# Antibody variants against a staphylococcal lactose PTS domain

The target is the PTS EIIB type-3 domain of the PTS system lactose-specific EIICB component from Staphylococcus epidermidis.

Target sequence: QTNVLVLCAGGGTSGLLANALNKAAEEYEVPVKAAAGGYGAHMDIMKDYQLIILAPQVASNFEDIKQDTDRLGIKLAKTEGAQYIKLTRDGEAALEFVKQQFNN

Starting antibody Fv, numbered sequentially along each chain: VH: QVQLVQSGAEVKKPGASVKVSCKAFGYTFTNQHMHWVRQAPGQGLEWVGWISPHSGYTNYAQKFQGRVTMTRDTSISTAYMELSRLRSDDTAVYYCARNEDYYTGLDIWGQGTMVTVSS VL: DIQMTQSPSSVSASVGDRVTIACRASESIYMIPNWYQQRPGKAPQLLIYATDLLQSGVPSRFSGSGSGTDFTLTINSLQPEDFATYYCQQEWNLPYTFGGGTKLEIK

Computed backbone of the complex, before any changes:
């Protein structure tokens, strides 16, 4: 089971990608489960995840969080605006994005 | 069946504080960010801030920084917003509203709490 | 802060009309605007999220479109219950910001 946390500024935008991932994971029977949250609120729960995806509006925090994710063995990815929107609307592409973070 | 129920209207004098409550029903309170939005009479909507009920982490609009405090009590599924050093232009209806886990938008709103600040 | 400019500020229309409301963001919000309906004395209600996705229970006569900075809400075949104020809102970045509203009145 791969637990993925998607972070955005207010917590709502990350829900779009998390939903796309969960629907696609169910459809294709892939062991991926995604959750959503706002940046900053993640500090208590990040250890429960194997991958954290930063939405574009919080992507600038990549270097700040990387030290913690590297120490904890958590994969960290950031996204760009147009890319992020495409992933929220195409669950198969979203699953491929997640797989790529683990060098499959 | 999902709803947010807010505390009743308040009348306050300038300089006082007000604390508005928002009780959640029908969903897991800790899974969703809670937002506060206000609307002055005859005016549009203004975002005040959000709180994560899970962690207690908050984020406030800069305009309210230093005057607003958002808290929650997870044992009773209730969020609170306290606004201090009230002035007449704080007169507004204050709404709590939640994000849904997997969608954007504030999908459930409380009924609103009218806060009137007058001498 | 991302400013949302909404037009028109008011519109008069009849039952059965088609109404279009515009919203422009001061910088790209990609496809992350939401639309709310607010009836007098009531809380706002989410109609459309992420540009064009209808909230559960919202009639199909409501639709949204746009991208980048320019977005529209369209109401086809206006019904009596649609006379309300409509707000666009961005949640691309904090603080969340709302358009100034469009009051839709019965002619």

All structures here are computer models, and every effect on binding is predicted from them rather than measured.

## The heavy chain around target residues 10 to 16

Would heavy His33→Asn hurt how the antibody sticks to the target? Yes, it is predicted to hurt. His33, in CDR-H1, hydrogen-bonds to the backbone of target Gly10. The shorter asparagine may not reach as far, but the variant cannot be placed reliably enough to tell. The starting design remains the incumbent, the best so far and the basis for the next step.

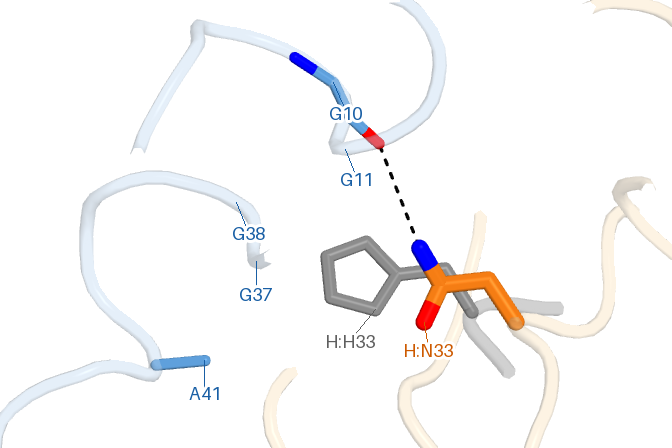
Heavy His33→Asn near target Gly10, Gly11 and Gly38, with the old side chain in gray, the new one in orange and target residues in blue. Each close-up shows one of several predicted models, with close polar atoms joined by dashes; the text follows the consensus of the predictions, so the two can differ.

What does heavy Thr104→Pro do to binding strength? Predicted strength increases, and the proline is carried forward. In CDR-H3, threonine rests against target Gly12, Thr13 and Leu16, and proline keeps Gly12 and Leu16. Nearby, heavy Tyr102 leaves target Asn19, meets Ala36 and Gly37, and forms a backbone-to-backbone hydrogen bond with Gly15. Proline restricts its own backbone, so the benefit may come from shaping the loop.

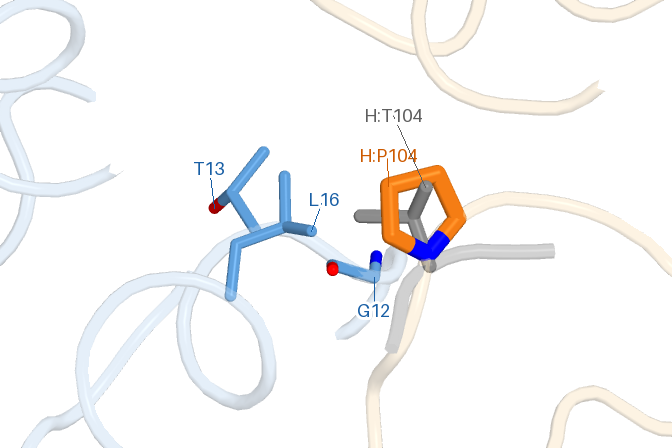
Heavy Thr104→Pro beside target Gly12, Thr13 and Leu16.

Is heavy His33→Asn with heavy Pro104→Ile better than the incumbent, worse or the same? Far worse, by prediction, and both are dropped. The pair removes the histidine that bonds to target Gly10 and the proline that lies against Gly12 and Leu16. No trustworthy arrangement emerges to show what the new side chains do. Since Asn33 is unfavorable alone, isoleucine's share of the loss is uncertain.

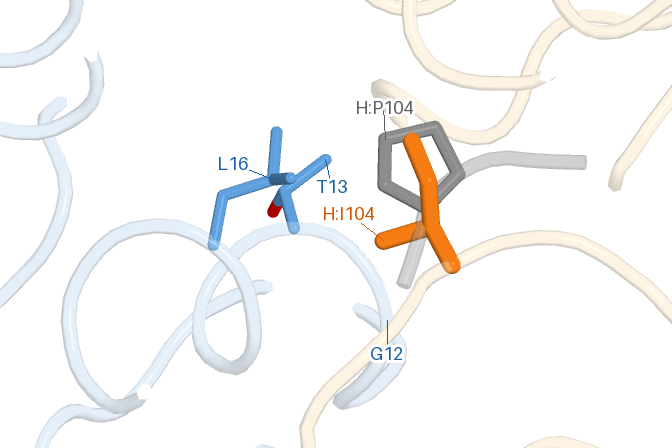
Heavy Pro104→Ile beside target Gly12, Thr13 and Leu16.

## The light chain and CDR-H3 along the target's helices

Consider light Ile32→Val with light Leu53→Met: does the pair raise, lower or preserve binding? It should roughly preserve it, so the incumbent stays. In CDR-L1, the smaller valine keeps isoleucine's contact with target Thr13 but loses Ile85. In CDR-L2, methionine trades a glancing touch on target Leu16 for one on Arg89. Both replacements remain hydrophobic, which may be why they are tolerated together.

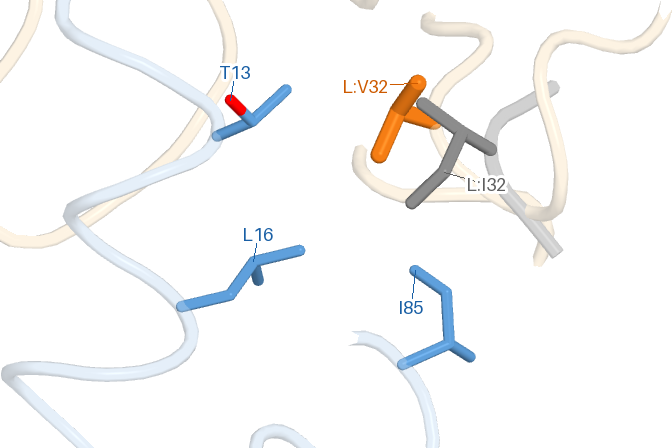
Light Ile32→Val among target Thr13, Leu16 and Ile85.

Does heavy Asp101→Ser improve binding, or is it a liability? Neither: it is predicted to be neutral and is not kept. This CDR-H3 aspartate only grazes target Gly15 and Ala36. Serine does likewise and also brushes Gly11, while heavy Tyr102 loses target Gly37. The aspartate's charge seems to contribute little.

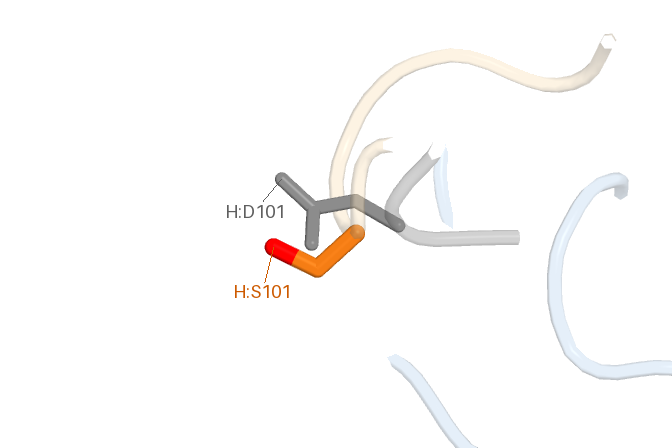
Heavy Asp101→Ser, with no target residue close enough to be drawn.

Does binding rise after heavy Tyr102→Leu? No, the prediction stays about flat, and tyrosine remains. Leucine lies against target Gly15 and Asn19, giving up the backbone bond to Gly15 and the contacts with Ala36 and Gly37. Heavy Tyr103 also loses its hold on target Gly15 and Asn19. Gains elsewhere may compensate, as heavy Trp50 meets target Gly38 and Ala41, and light Ala50 meets target Leu16.

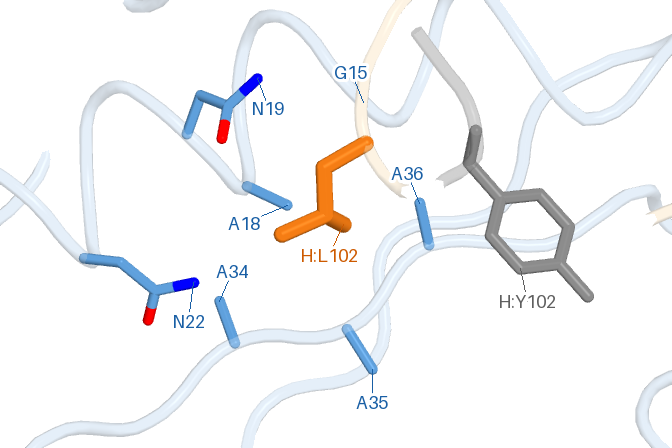
Heavy Tyr102→Leu near target Gly15, Asn19 and Ala36, with the old binder laid onto the new pose.

Would light Leu53→Tyr hurt the antibody's grip? No, it is expected to help, and this variant becomes the incumbent. Leucine only skims target Leu16, whereas tyrosine settles against Arg89. An aromatic ring offers a broad face to arginine's long side chain and flat, charged tip, a plausible source of the gain.

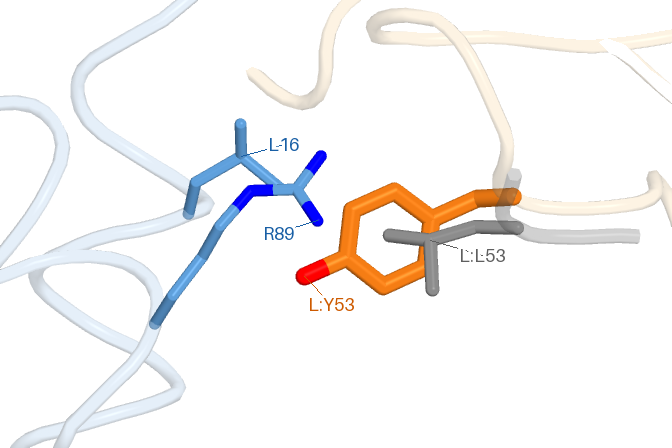
Light Leu53→Tyr beside target Leu16 and Arg89.

## CDR-H1 at the glycine-rich loop

How does heavy His33→Gln affect binding strength? Computed strength is essentially unaffected, so histidine stays. In this incumbent, His33 makes only faint contact with target Gly10 and Gly11, and glutamine does the same. Glutamine matches histidine's reach better than asparagine does, which might explain the tolerance, although the two replacements are made in different backgrounds.

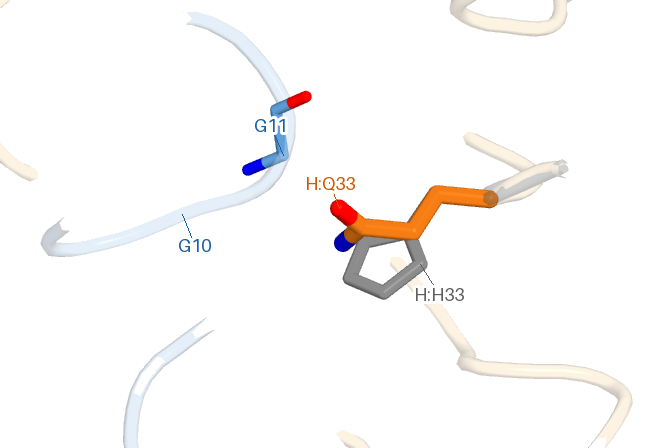
Heavy His33→Gln beside target Gly10 and Gly11.

## Around target Thr13, Tyr84 and Arg89

Is heavy Asp101→Glu with light Ile32→Phe better, worse or the same for binding? Better, the prediction says, and both are carried forward. Glutamate remains at the margin, brushing target Ala35 and Ala36. Phenylalanine keeps target Thr13 and exchanges Ile85 for Tyr84, so its larger ring may fill the space between the helices more fully.

The heavy chain also shifts. His33 bonds to the backbone of target Gly38, Trp50 moves from target Gly10 to Gly38 and Ala41, and Tyr102 loses its bond to target Gly15 and its contact with Gly37. This step cannot divide the credit between the replacements.

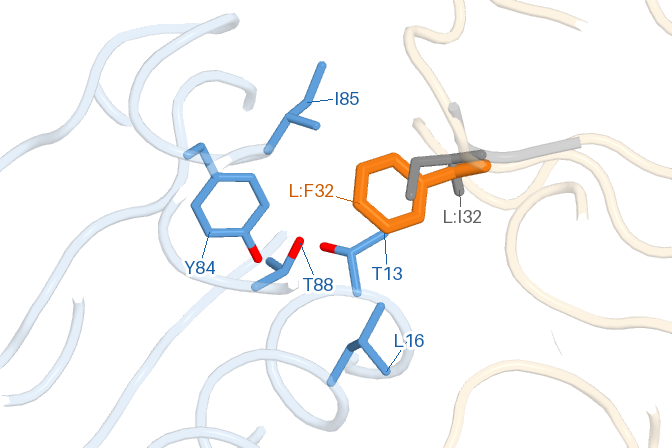
Light Ile32→Phe among target Thr13, Leu16, Tyr84 and Ile85.

Take light Phe32→Gln: does it raise, lower or preserve binding? It lowers predicted binding sharply, so phenylalanine stays. Glutamine still meets target Thr13 but loses Tyr84. Light Tyr53 slips off target Leu16, which it reaches in the incumbent, although light Met31 gains target Arg89. With isoleucine, valine and phenylalanine all workable here, the likely problem is a polar amide in a largely hydrophobic spot.

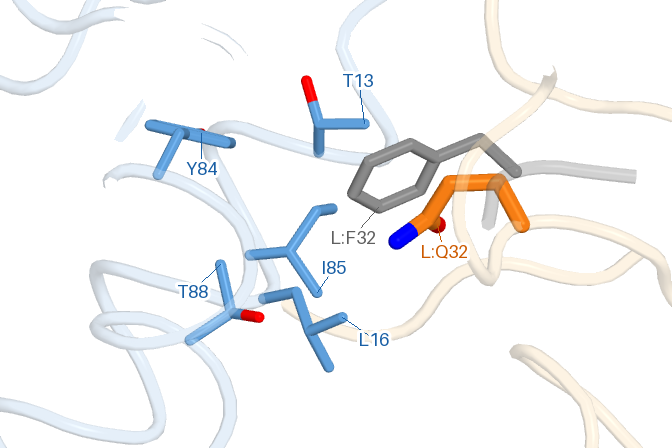
Light Phe32→Gln among target Thr13, Leu16, Tyr84 and Ile85.

Do heavy Tyr57→Thr, heavy Tyr102→Val and light Tyr53→Lys together improve binding, or are they a liability? They are a large predicted liability, and none is kept. In CDR-H2, threonine retains target Gly40 and Ala41 and adds a hydrogen bond to the Gly40 backbone. Heavy Tyr102 by now lies against target Ala18, Asn19 and Ala35 and bonds to the Ala34 backbone, and of these valine keeps only Asn19.

Lysine finds no lasting contact where tyrosine covers target Leu16 and Arg89. That arginine also loses its salt bridge with light Asp52 and its hydrogen bond to the light Ala50 backbone, while gaining contact with light Met31. Repulsion between lysine and arginine could contribute, but no replacement is isolated here.

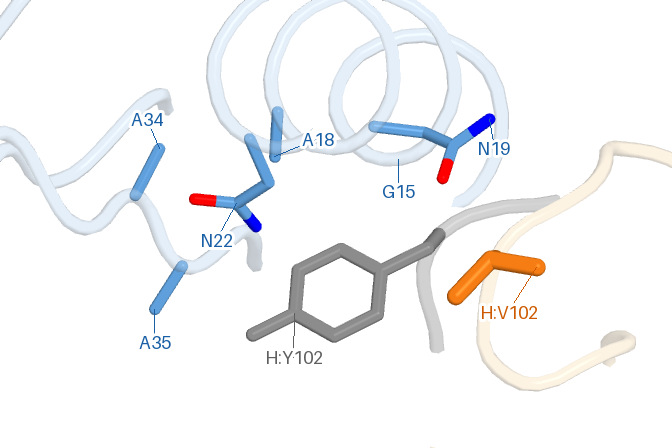
Heavy Tyr102→Val near target Ala18, Asn19, Ala34 and Ala35.

Does binding rise with light Asp52→Trp? No, it is predicted to fall steeply, and aspartate is retained. Tryptophan can lean against target Arg89 but cannot replace the salt bridge. The bond from light Ala50 to that arginine disappears too, as does the contact of light Tyr53 with target Leu16. This CDR-L2 position appears to need a compact, negatively charged side chain, even though its neighbor welcomes a ring.

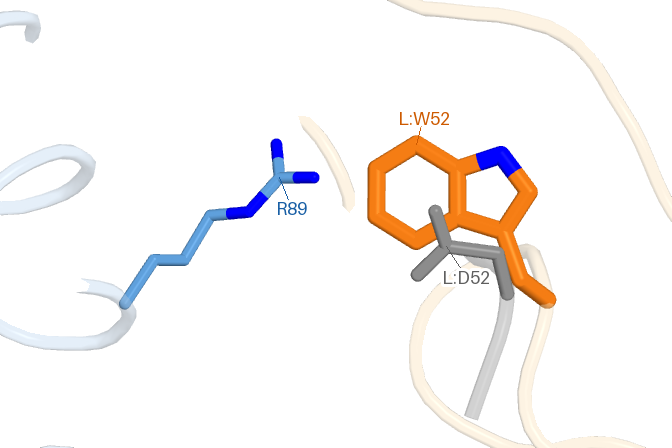
Light Asp52→Trp beside target Arg89.

## The edges of the interface

Would heavy Ser52→Ala, heavy Thr58→Ala and light Met31→Asn together hurt binding? No, they should actually help, and all three join the incumbent. In CDR-H2, position 52 only grazes target Ala41 before and after, and position 58 has no persistent contact either way. In CDR-L1, asparagine rests on target Ile85 just as methionine does.

Elsewhere, heavy His54 gains target Ala41, and light Phe32 shifts from target Tyr84 to Leu16. The contacts of the replaced residues do not explain the improvement.

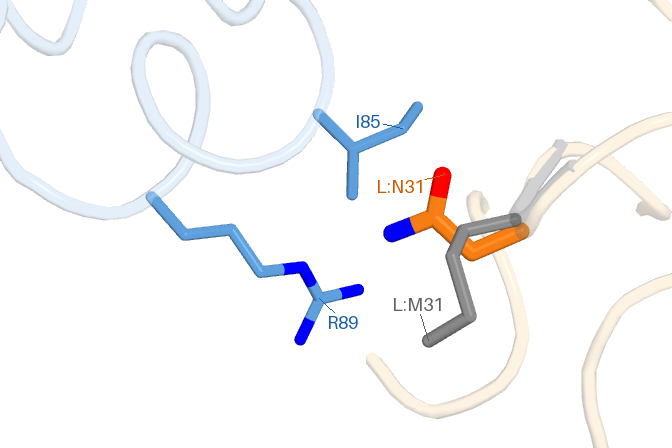
Light Met31→Asn beside target Ile85 and Arg89.

What is the impact of heavy Tyr103→Phe? Modelled binding is about unchanged, so tyrosine stays. Either ring at this CDR-H3 position makes only light contact with target Gly12, Gly15 and Asn19, suggesting that the hydroxyl is dispensable in this design.

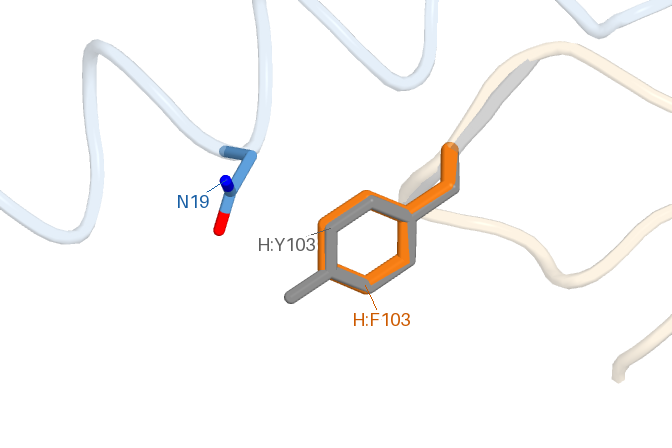
Heavy Tyr103→Phe beside target Asn19.

## CDR-L2 and the heavy chain near target Gly10 to Gly12

Consider light Ala50→Val: is binding raised, lowered or preserved? It is lowered in the prediction, and alanine remains. Alanine's backbone hydrogen-bonds to target Arg89, whereas valine merely brushes Leu16. The salt bridge from light Asp52 is lost as well, and light Asn31 and Tyr53 lose target Ile85 and Leu16, respectively. A branched side chain may crowd the loop out of position.

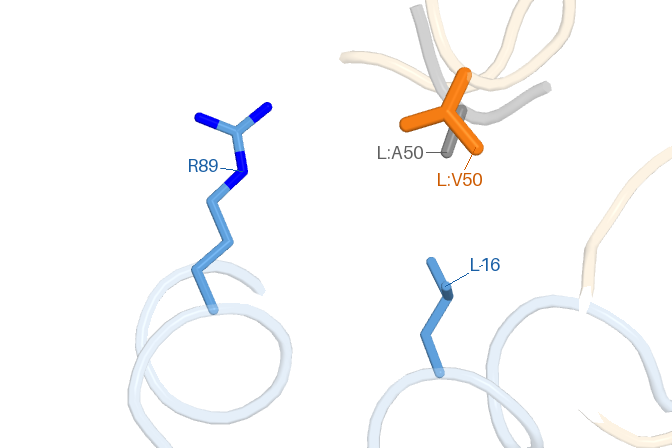
Light Ala50→Val beside target Leu16 and Arg89.

Is heavy Asn99→Phe an improvement or a liability? It is a predicted liability, so the incumbent holds. This CDR-H3 asparagine hydrogen-bonds to the backbone of target Gly12. Phenylalanine instead sits against Gly11, and heavy Trp50 gains target Gly10. Glycines leave their polar backbone accessible, and covering it with a nonpolar ring probably does not repay the lost bond.

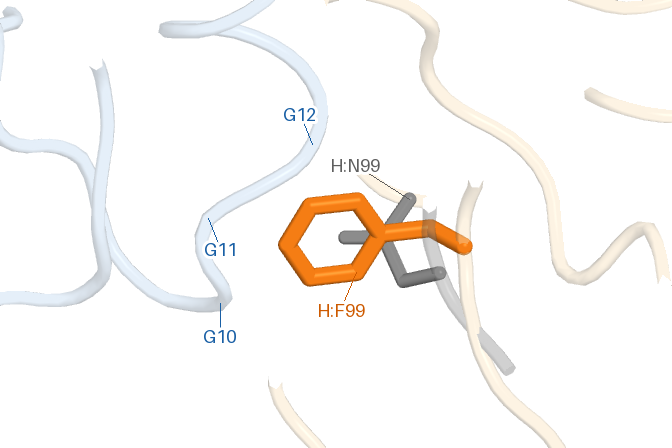
Heavy Asn99→Phe beside target Gly10, Gly11 and Gly12.

Does binding rise after heavy His35→Gln with light Tyr53→Ile? No, it is expected to fall, and neither is adopted. In CDR-H1, histidine and glutamine both just skim target Gly10. Isoleucine keeps no stable contact in place of tyrosine's hold on target Leu16 and Arg89. The hydrogen bonds from heavy Asn99 to target Gly12 and from light Ala50 to target Arg89 also vanish. Both regions are disturbed, so either replacement could be responsible.

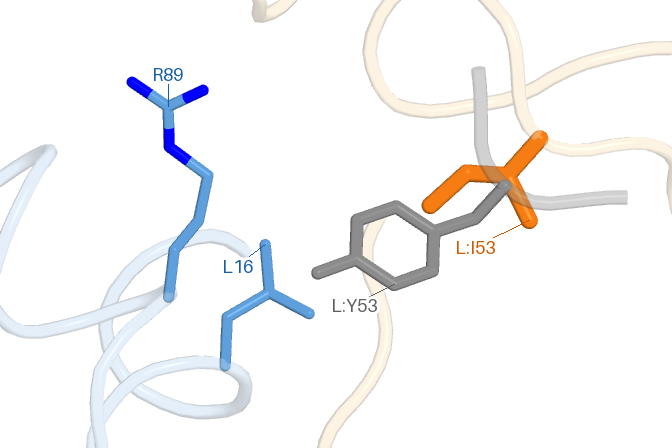
Light Tyr53→Ile beside target Leu16 and Arg89.

## The whole interface

The best design of the series differs from the start by heavy Ser52→Ala, Thr58→Ala, Asp101→Glu and Thr104→Pro, and by light Met31→Asn, Ile32→Phe and Leu53→Tyr. It is predicted to bind far better than the start, and its interface is modelled with confidence.

Final sequence: VH: QVQLVQSGAEVKKPGASVKVSCKAFGYTFTNQHMHWVRQAPGQGLEWVGWIAPHSGYANYAQKFQGRVTMTRDTSISTAYMELSRLRSDDTAVYYCARNEEYYPGLDIWGQGTMVTVSS VL: DIQMTQSPSSVSASVGDRVTIACRASESIYNFPNWYQQRPGKAPQLLIYATDYLQSGVPSRFSGSGSGTDFTLTINSLQPEDFATYYCQQEWNLPYTFGGGTKLEIK

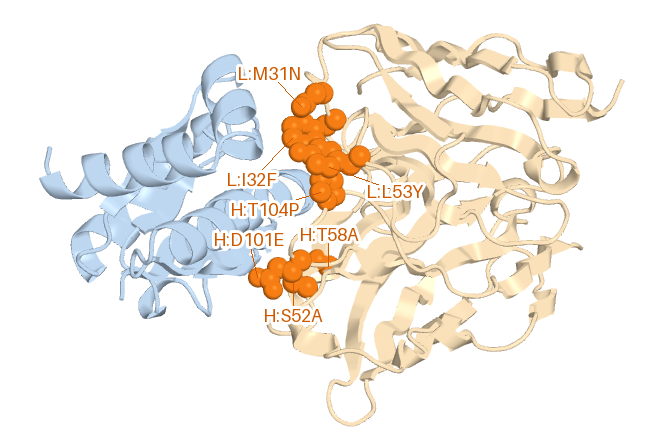
The whole final complex, with the target in pale blue, the binder in pale orange and side chains that differ from the start as orange spheres.

The predictions favor a light chain that surrounds target Arg89 with a small residue at 50, an aspartate at 52 and an aromatic ring at 53. They also favor a hydrophobic side chain at light 32, where the final phenylalanine meets target Thr13, Leu16 and Ile85. Light Tyr30 and Trp92 add contacts nearby, but no step tests them.

On the heavy chain, they favor hydrogen-bonding side chains facing the target's exposed backbone. In the final model, heavy Asn99 bonds to target Gly12, His33 to target Gly38, Glu101 to target Ala36 and Tyr102 to target Ala34. The case is clearest for Asn99, since glutamine at 33, serine at 101 and leucine at 102 are each tolerated in earlier backgrounds. Proline is preferred to threonine at heavy 104, while heavy 103 accepts tyrosine or phenylalanine.

The replacements to avoid, by these predictions, are a polar glutamine at light 32, a branched valine at light 50, a bulky neutral ring at light 52, a short asparagine at heavy 33 and a nonpolar ring at heavy 99. Larger side chains appear to pay off where they add contact while leaving the salt bridge to target Arg89 and the hydrogen bond to target Gly12 intact.